# Substitutions in a nanobody against a DUF1344 domain-containing protein

The target is a DUF1344 domain-containing protein from Hyphomicrobiales.

Target sequence: MIGLVGLCSLAGLQATSAHAASVTNQNGEPHTLAVTEDGVKSELVVGAGETLTFCLTGCFITLPNGDRAALAGPESVELVGDGAIINR

Starting nanobody, numbered sequentially along the chain: EVQLVESGGGLVQPGRSLTLSCAASGFAVSINPMGWYRQAPGKQRELVAAIYGDGTVYADSVKGRFTISRDNAKNSIYLQMNSLRPEDTALYYCAADLVDSPSDAYWGQGTQVTVSS

Predicted complex (target, then binder):
Amino acid sequence: MIGLVGLCSLAGLQATSAHAASVTNQNGEPHTLAVTEDGVKSELVVGAGETLTFCLTGCFITLPNGDRAALAGPESVELVGDGAIINR
Amino acid sequence: EVQLVESGGGLVQPGRSLTLSCAASGFAVSINPMGWYRQAPGKQRELVAAIYGDGTVYADSVKGRFTISRDNAKNSIYLQMNSLRPEDTALYYCAADLVDSPSDAYWGQGTQVTVSS
Repeated sequence: MIGLVGLCSLAGLQATSAHAASVTNQNGEPHTLAVTEDGVKSELVVGAGETLTFCLTGCFITLPNGDRAALAGPESVELVGDGAIINR
Repeated sequence: EVQLVESGGGLVQPGRSLTLSCAASGFAVSINPMGWYRQAPGKQRELVAAIYGDGTVYADSVKGRFTISRDNAKNSIYLQMNSLRPEDTALYYCAADLVDSPSDAYWGQGTQVTVSS
């Protein structure tokens, strides 16, 4: 059981980022979410039914349909069709 | 040329208020996502507040104390900071994620806010 903890020896600092967002892809195929976090644009591919944590310090997102939104961090995003439901 | 110029930072006592301003040029604040970020020493830069369309979002740590607003006629956004605490001490940045640009977000140079007795 000690070996499990060894991978987390530096994890204590990362636990201070408690307000990350989550995204769940409710579609049957992968969808891509564009994310601007700390001013840097990237793409997040979310597999069918997959839930990922992202947006650790807040971000702007662009949905597959082109709509944009701002996230403060603790939101839950559900990808449905080419859009999303954002639970604040 | 896209520019963001922050102002309004300073040294204040706990419990006091400050208003930060961000004057934008080269784009319209009315149609682009904009926000205030802050970075305290030794910490990651974090989103404090954002505005896009009629919607606003706030970090949990500032809800009820800070208010973001926009003045389209002055092409500016503001951050009203009330009930300031020492943990609000940080370099505050204005940022814009332009809808018509493929580039990363644009940033101002930052304005320092220090809350100390």

All structures and outcomes here are computed, not measured, and rest on evaluating the interface of each predicted complex.

## Design 1: A59F

Nanobody A59, in CDR2, only grazes target A72. With phenylalanine there, the design is about as likely to bind, by the model, and the starting sequence remains the current lead. The ring reaches target H19, but this contact alone seems to add little.

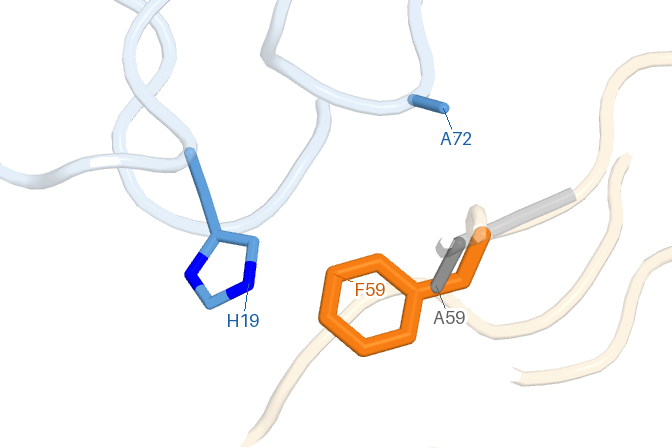
A59F near target H19 and A72, with the old side chain in gray, the new one in orange and target residues in blue. The close-ups each come from a single predicted structure, whose polar contacts are dashed; the discussion ignores those that don't recur across predictions.

## Design 2: M34D/Y52F/V99W

M34 in CDR1 brushes target F60, while Y52 in CDR2 and V99 in CDR3 rest against target R68. The combination is a poorer predicted binder and is dropped. The model cannot place it reliably. Position 34 usually faces a nanobody's core, where a charge is costly, but any of the substitutions could be responsible.

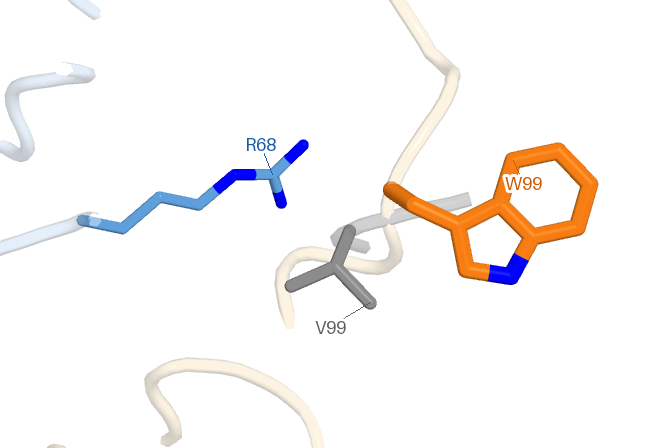
V99W beside target R68.

## Design 3: Y58L

Y58 in CDR2 makes only marginal contact with target A72. Leucine leaves predicted binding essentially unchanged and is not kept. Its contact is equally faint, suggesting a peripheral position, although nanobody D104 loses its packing against target G39.

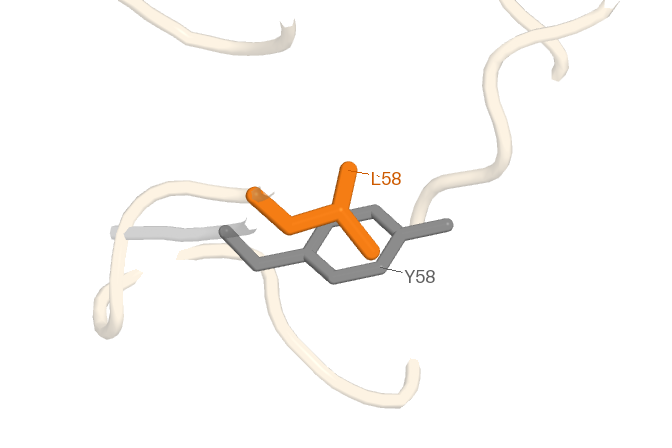
Y58L, with no target residue close enough to draw.

## Design 4: D97S/V99T/S101G

In CDR3, D97 forms salt bridges with target K41 and R68, hydrogen-bonds to target T36, and lies against T36 and F60. V99 touches target R68, and the S101 backbone bonds to target K41. This variant is expected to be a weaker binder, so the current lead stands. Its placement is uncertain. Losing the charge of D97 is a plausible cause, though not an isolated one.

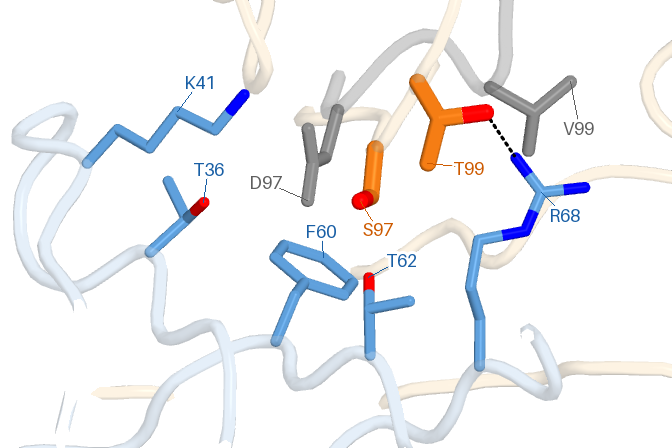
D97S/V99T with target T36, K41, F60, T62 and R68.

## Design 5: V99I/S103Y/D104E

V99 meets target R68. Further along CDR3, S103 and D104 hydrogen-bond with target K41, and D104 also lies against target G39 and V40. The model rates binding as about equally likely, and the substitutions are set aside. No dependable pose emerges, so contacts cannot explain the tie.

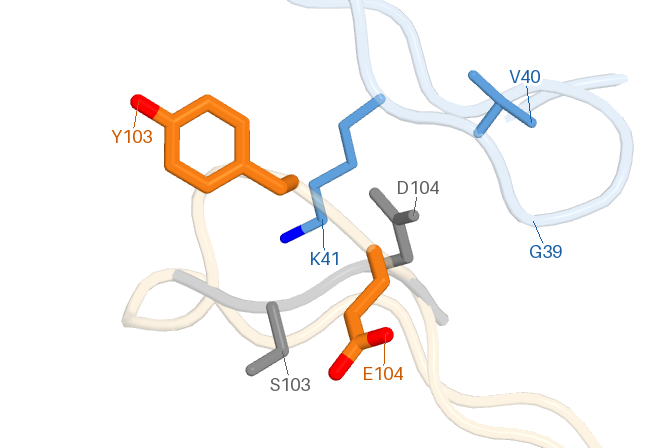
S103Y/D104E with target G39, V40 and K41.

## Design 6: Y58F

This substitution removes the hydroxyl from Y58, which skims target A72. The result is a comparable predicted binder, and the current lead is unchanged. Phenylalanine keeps the same glancing contact. As with leucine, the side chain here appears to matter little.

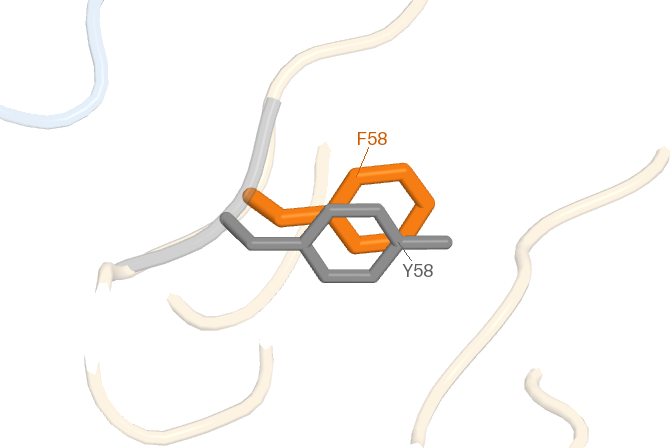
Y58F, with no target residue near enough to show.

## Design 7: L98N

L98 in CDR3 sits at the edge of contact with target K41 and R68. Asparagine makes no appreciable difference to expected binding and is not adopted. The N98 backbone gains a hydrogen bond to target K41 while nanobody S103 loses one, so the changes may cancel.

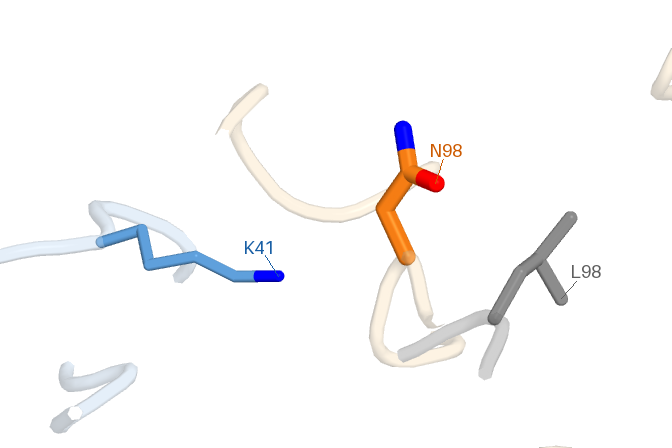
L98N beside target K41.

## Design 8: P33E/M34R/G35N

In CDR1, P33 rests on target F60 and R68, while M34 and G35 scarcely reach F60. By the model, the new design is less likely to bind, and it is discarded. Its contacts cannot be assigned with confidence. A charge at 34 or added bulk at 35 could disturb the fold, and the separate effect of E33 is unknown.

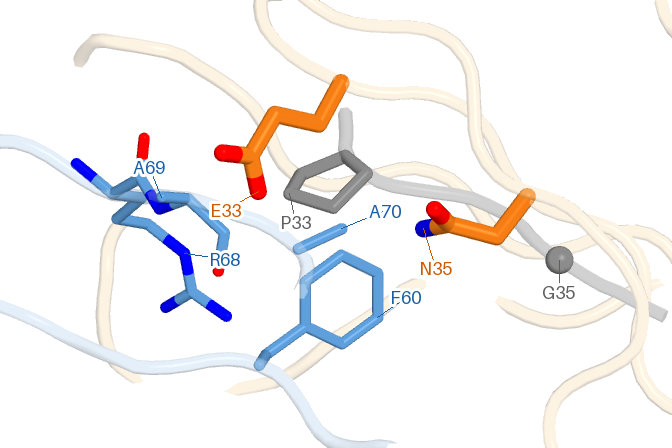
P33E/G35N with target F60, R68, A69 and A70.

## Design 9: M34Y/D97L

M34 lightly touches target F60, whereas D97 engages target T36, K41, F60 and R68. Replacing both gives a poorer predicted binder, which is not retained. The pose is again unreliable. Leucine can form neither salt bridges nor side-chain hydrogen bonds, so the result, like design 4, is consistent with a need for D97. Crowding by Y34 could also contribute.

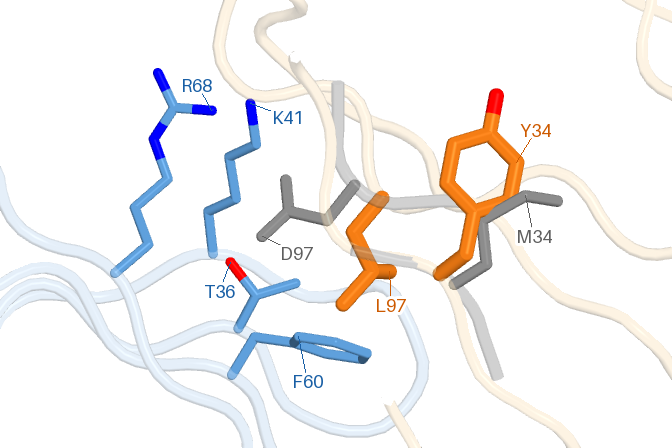
M34Y/D97L with target T36, K41, F60 and R68.

## Design 10: P33D/A59F

P33 offers a nonpolar surface to target F60 and R68, and A59 grazes target A72. This design is expected to be a much stronger binder and becomes the current lead.

D33 still lies against target F60 and adds a salt bridge to R68, while F59 contacts target A18 and H19. Elsewhere, nanobody Y52 gains a hydrogen bond to target R88, and D97 loses its packing against target F60. Because A59F alone was neutral, the gain points to P33D, at least alongside F59. The likely reason is that aspartate supplies a countercharge for the arginine, which proline cannot.

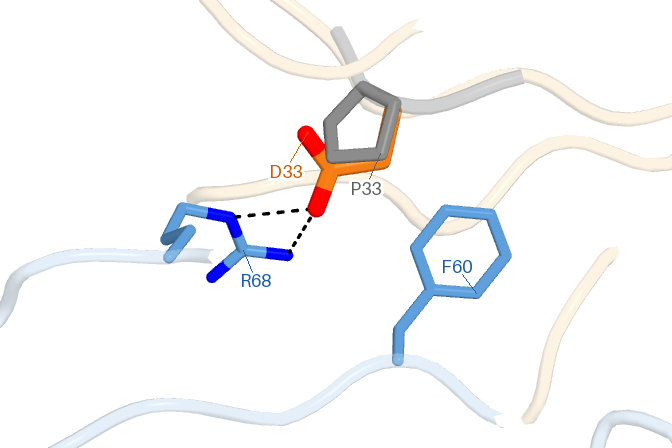
P33D with target F60 and R68.

## Design 11: A105T

A105 in CDR3 nestles against target G39, and their backbones share a hydrogen bond. Threonine makes the design far less likely to bind, by the model, so design 10 stays the current lead.

T105 still touches G39, and both T105 and the nanobody P102 backbone bond to target K41. However, the backbone bond to G39 disappears, D97 loses target T36, and Y52 loses target R68. The branched side chain probably pushes apart a closely fitted region.

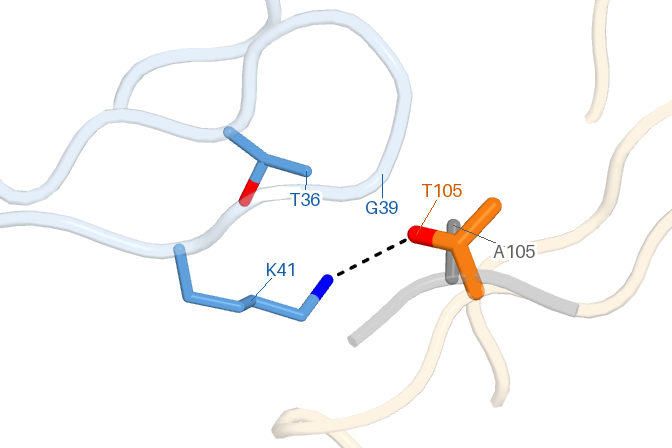
A105T with target T36, G39 and K41.

## Design 12: Y52W/F59Q/A105T

Y52 lies along target R68, A69 and A70 and hydrogen-bonds to R88. F59 contacts target A18 and H19, and A105 pairs with the backbone of target G39. Together the substitutions yield a better predicted binder, and all pass into the current lead.

W52 gives up the R88 bond but spans target F60, R68, A69 and A70 and bonds to the R68 backbone. Q59 retains target H19. T105 again trades the G39 bond for one to target K41, while D97 loses target T36 and D104 loses target V40. Since A105T alone was harmful, the other substitutions probably outweigh its cost.

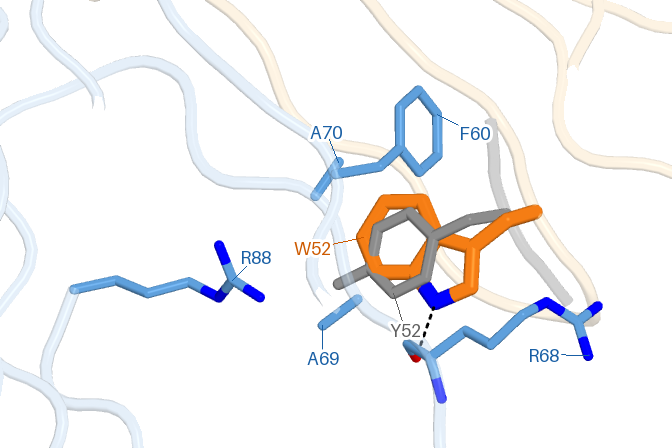
Y52W with target F60, R68, A69, A70 and R88.

## Design 13: W52Y/T105A

Both positions revert to their starting residues. W52 covers target F60 and R68 through A70, while T105 touches target G39 and bonds to K41. Predicted binding stays about level, leaving design 12 as the current lead.

Y52 exchanges the target R68 backbone bond for one to R88, and A105 recovers its bond to target G39. Nanobody R45, E46 and D97 gain hydrogen bonds to target T57, H19 and T36, respectively. The tie may conceal opposing effects.

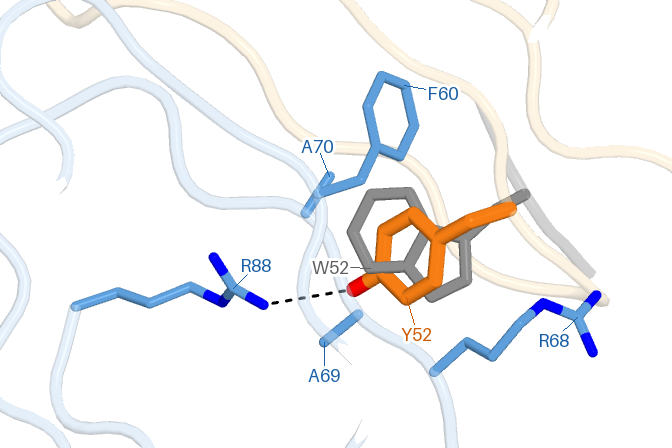
W52Y with target F60, R68, A69, A70 and R88.

## Design 14: T105A

Here only T105, which contacts target G39 and K41, reverts. The model finds this design more likely to bind, and it becomes the current lead.

A105 restores the backbone pairing with target G39, D97 regains target T36, and the R45 backbone bonds to target T57, although W52 no longer rests on target F60. Alanine apparently lets the backbones approach closely. This design differs from design 13 only at position 52, so the comparison also favors tryptophan over tyrosine.

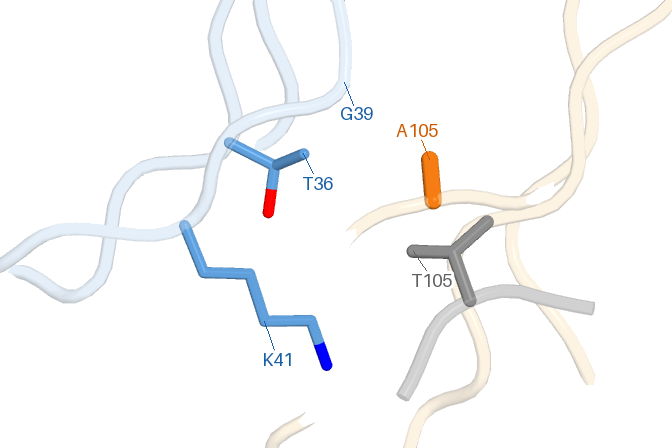
T105A with target T36, G39 and K41.

## Design 15: V57D/V99R

V57 in CDR2 sits against target A70 and A72, and V99 against target R68. With charges at both positions, the nanobody is expected to be a weaker binder, and the valines stay.

D57 bonds to the target A72 backbone but lies near negatively charged E75, while R99 presses against positively charged target R68. Repulsion at either site may outweigh the gains, which include nanobody L47 touching target C59 and a salt bridge from D97 to target R68.

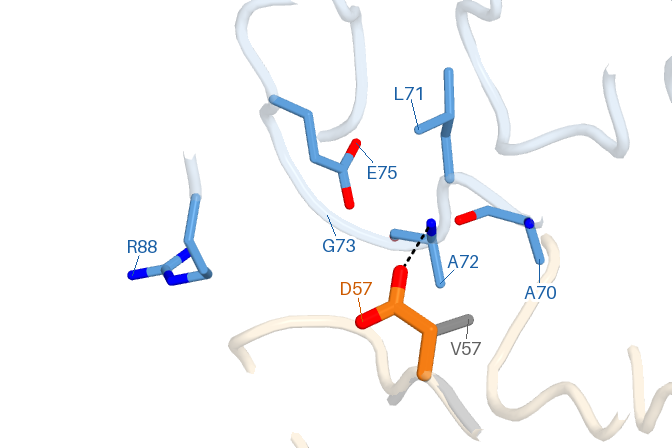
V57D among target residues including A70, A72 and E75.

## Design 16: A50Y

The methyl group of A50, in CDR2, meets target F60. Tyrosine produces a far poorer predicted binder and is rejected. Y50 still touches F60, as W52 now does, but D97 loses packing against target T36, L98 its backbone bond to target K41, and V99 its contact with target R68. The large ring probably acts as a wedge that displaces CDR3.

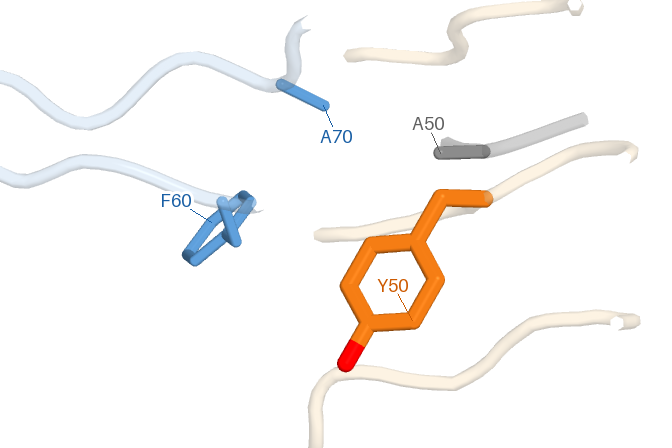
A50Y with target F60 and A70.

## Design 17: W52Q/Q59T

W52 covers target R68 through A70 and bonds to the R68 backbone, while Q59 rests against target H19. By the model, this pair makes binding much less likely, and the current lead holds.

Q52 touches target R68 and A69 and bonds to the A69 and A70 backbones. T59 loses target H19 and merely brushes A72. D97 gains a salt bridge to target R68, but D33 loses packing there and S103 loses its bond to target K41. The new polar contacts seem unable to replace the lost packing, though the two substitutions cannot be separated.

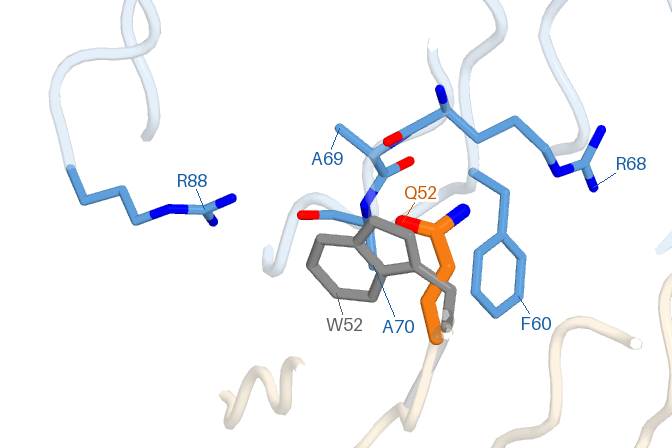
W52Q with target F60, R68, A69, A70 and R88.

## The final design: P33D/Y52W/A59Q

Design 14 is the best overall. It is a far better predicted binder than the starting nanobody, and its interface is modelled with confidence.

Final sequence: EVQLVESGGGLVQPGRSLTLSCAASGFAVSINDMGWYRQAPGKQRELVAAIWGDGTVYQDSVKGRFTISRDNAKNSIYLQMNSLRPEDTALYYCAADLVDSPSDAYWGQGTQVTVSS

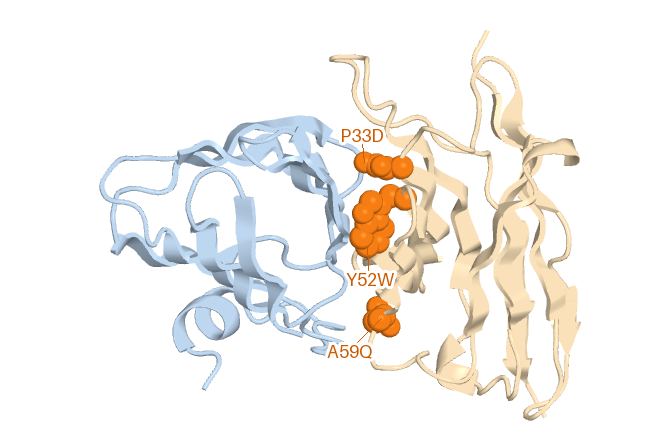
The final complex, with the target in pale blue, the nanobody in pale orange and the side chains of P33D/Y52W/A59Q as orange spheres.

## What this target wants from a binder

The predictions favor complementary charge and broad packing around target R68. Aspartate at nanobody position 33 supplies the salt bridge, and tryptophan at 52 covers the target strand from R68 to A70 while bonding to its backbone.

Along target T36 to K41, they favor a closely fitted CDR3. Alanine at 105 permits backbone pairing with target G39, and L98, S101, S103 and D104 hydrogen-bond with target K41. D97 links target T36 and K41 and appears worth keeping, although it is never changed alone. Framework residues Q44, R45, L47 and W107 meet the target loops at D38–G39 and T57–G58, but their preferences are untested.

Position 58 tolerates leucine or phenylalanine, and either glutamine or phenylalanine at 59 reaches target H19. The predictions argue against bulk at 50, opposite target F60, and branching at 105. Less certainly, they disfavor replacing M34 or placing like charges beside target E75 and R68, where the valines at 57 and 99 fit well.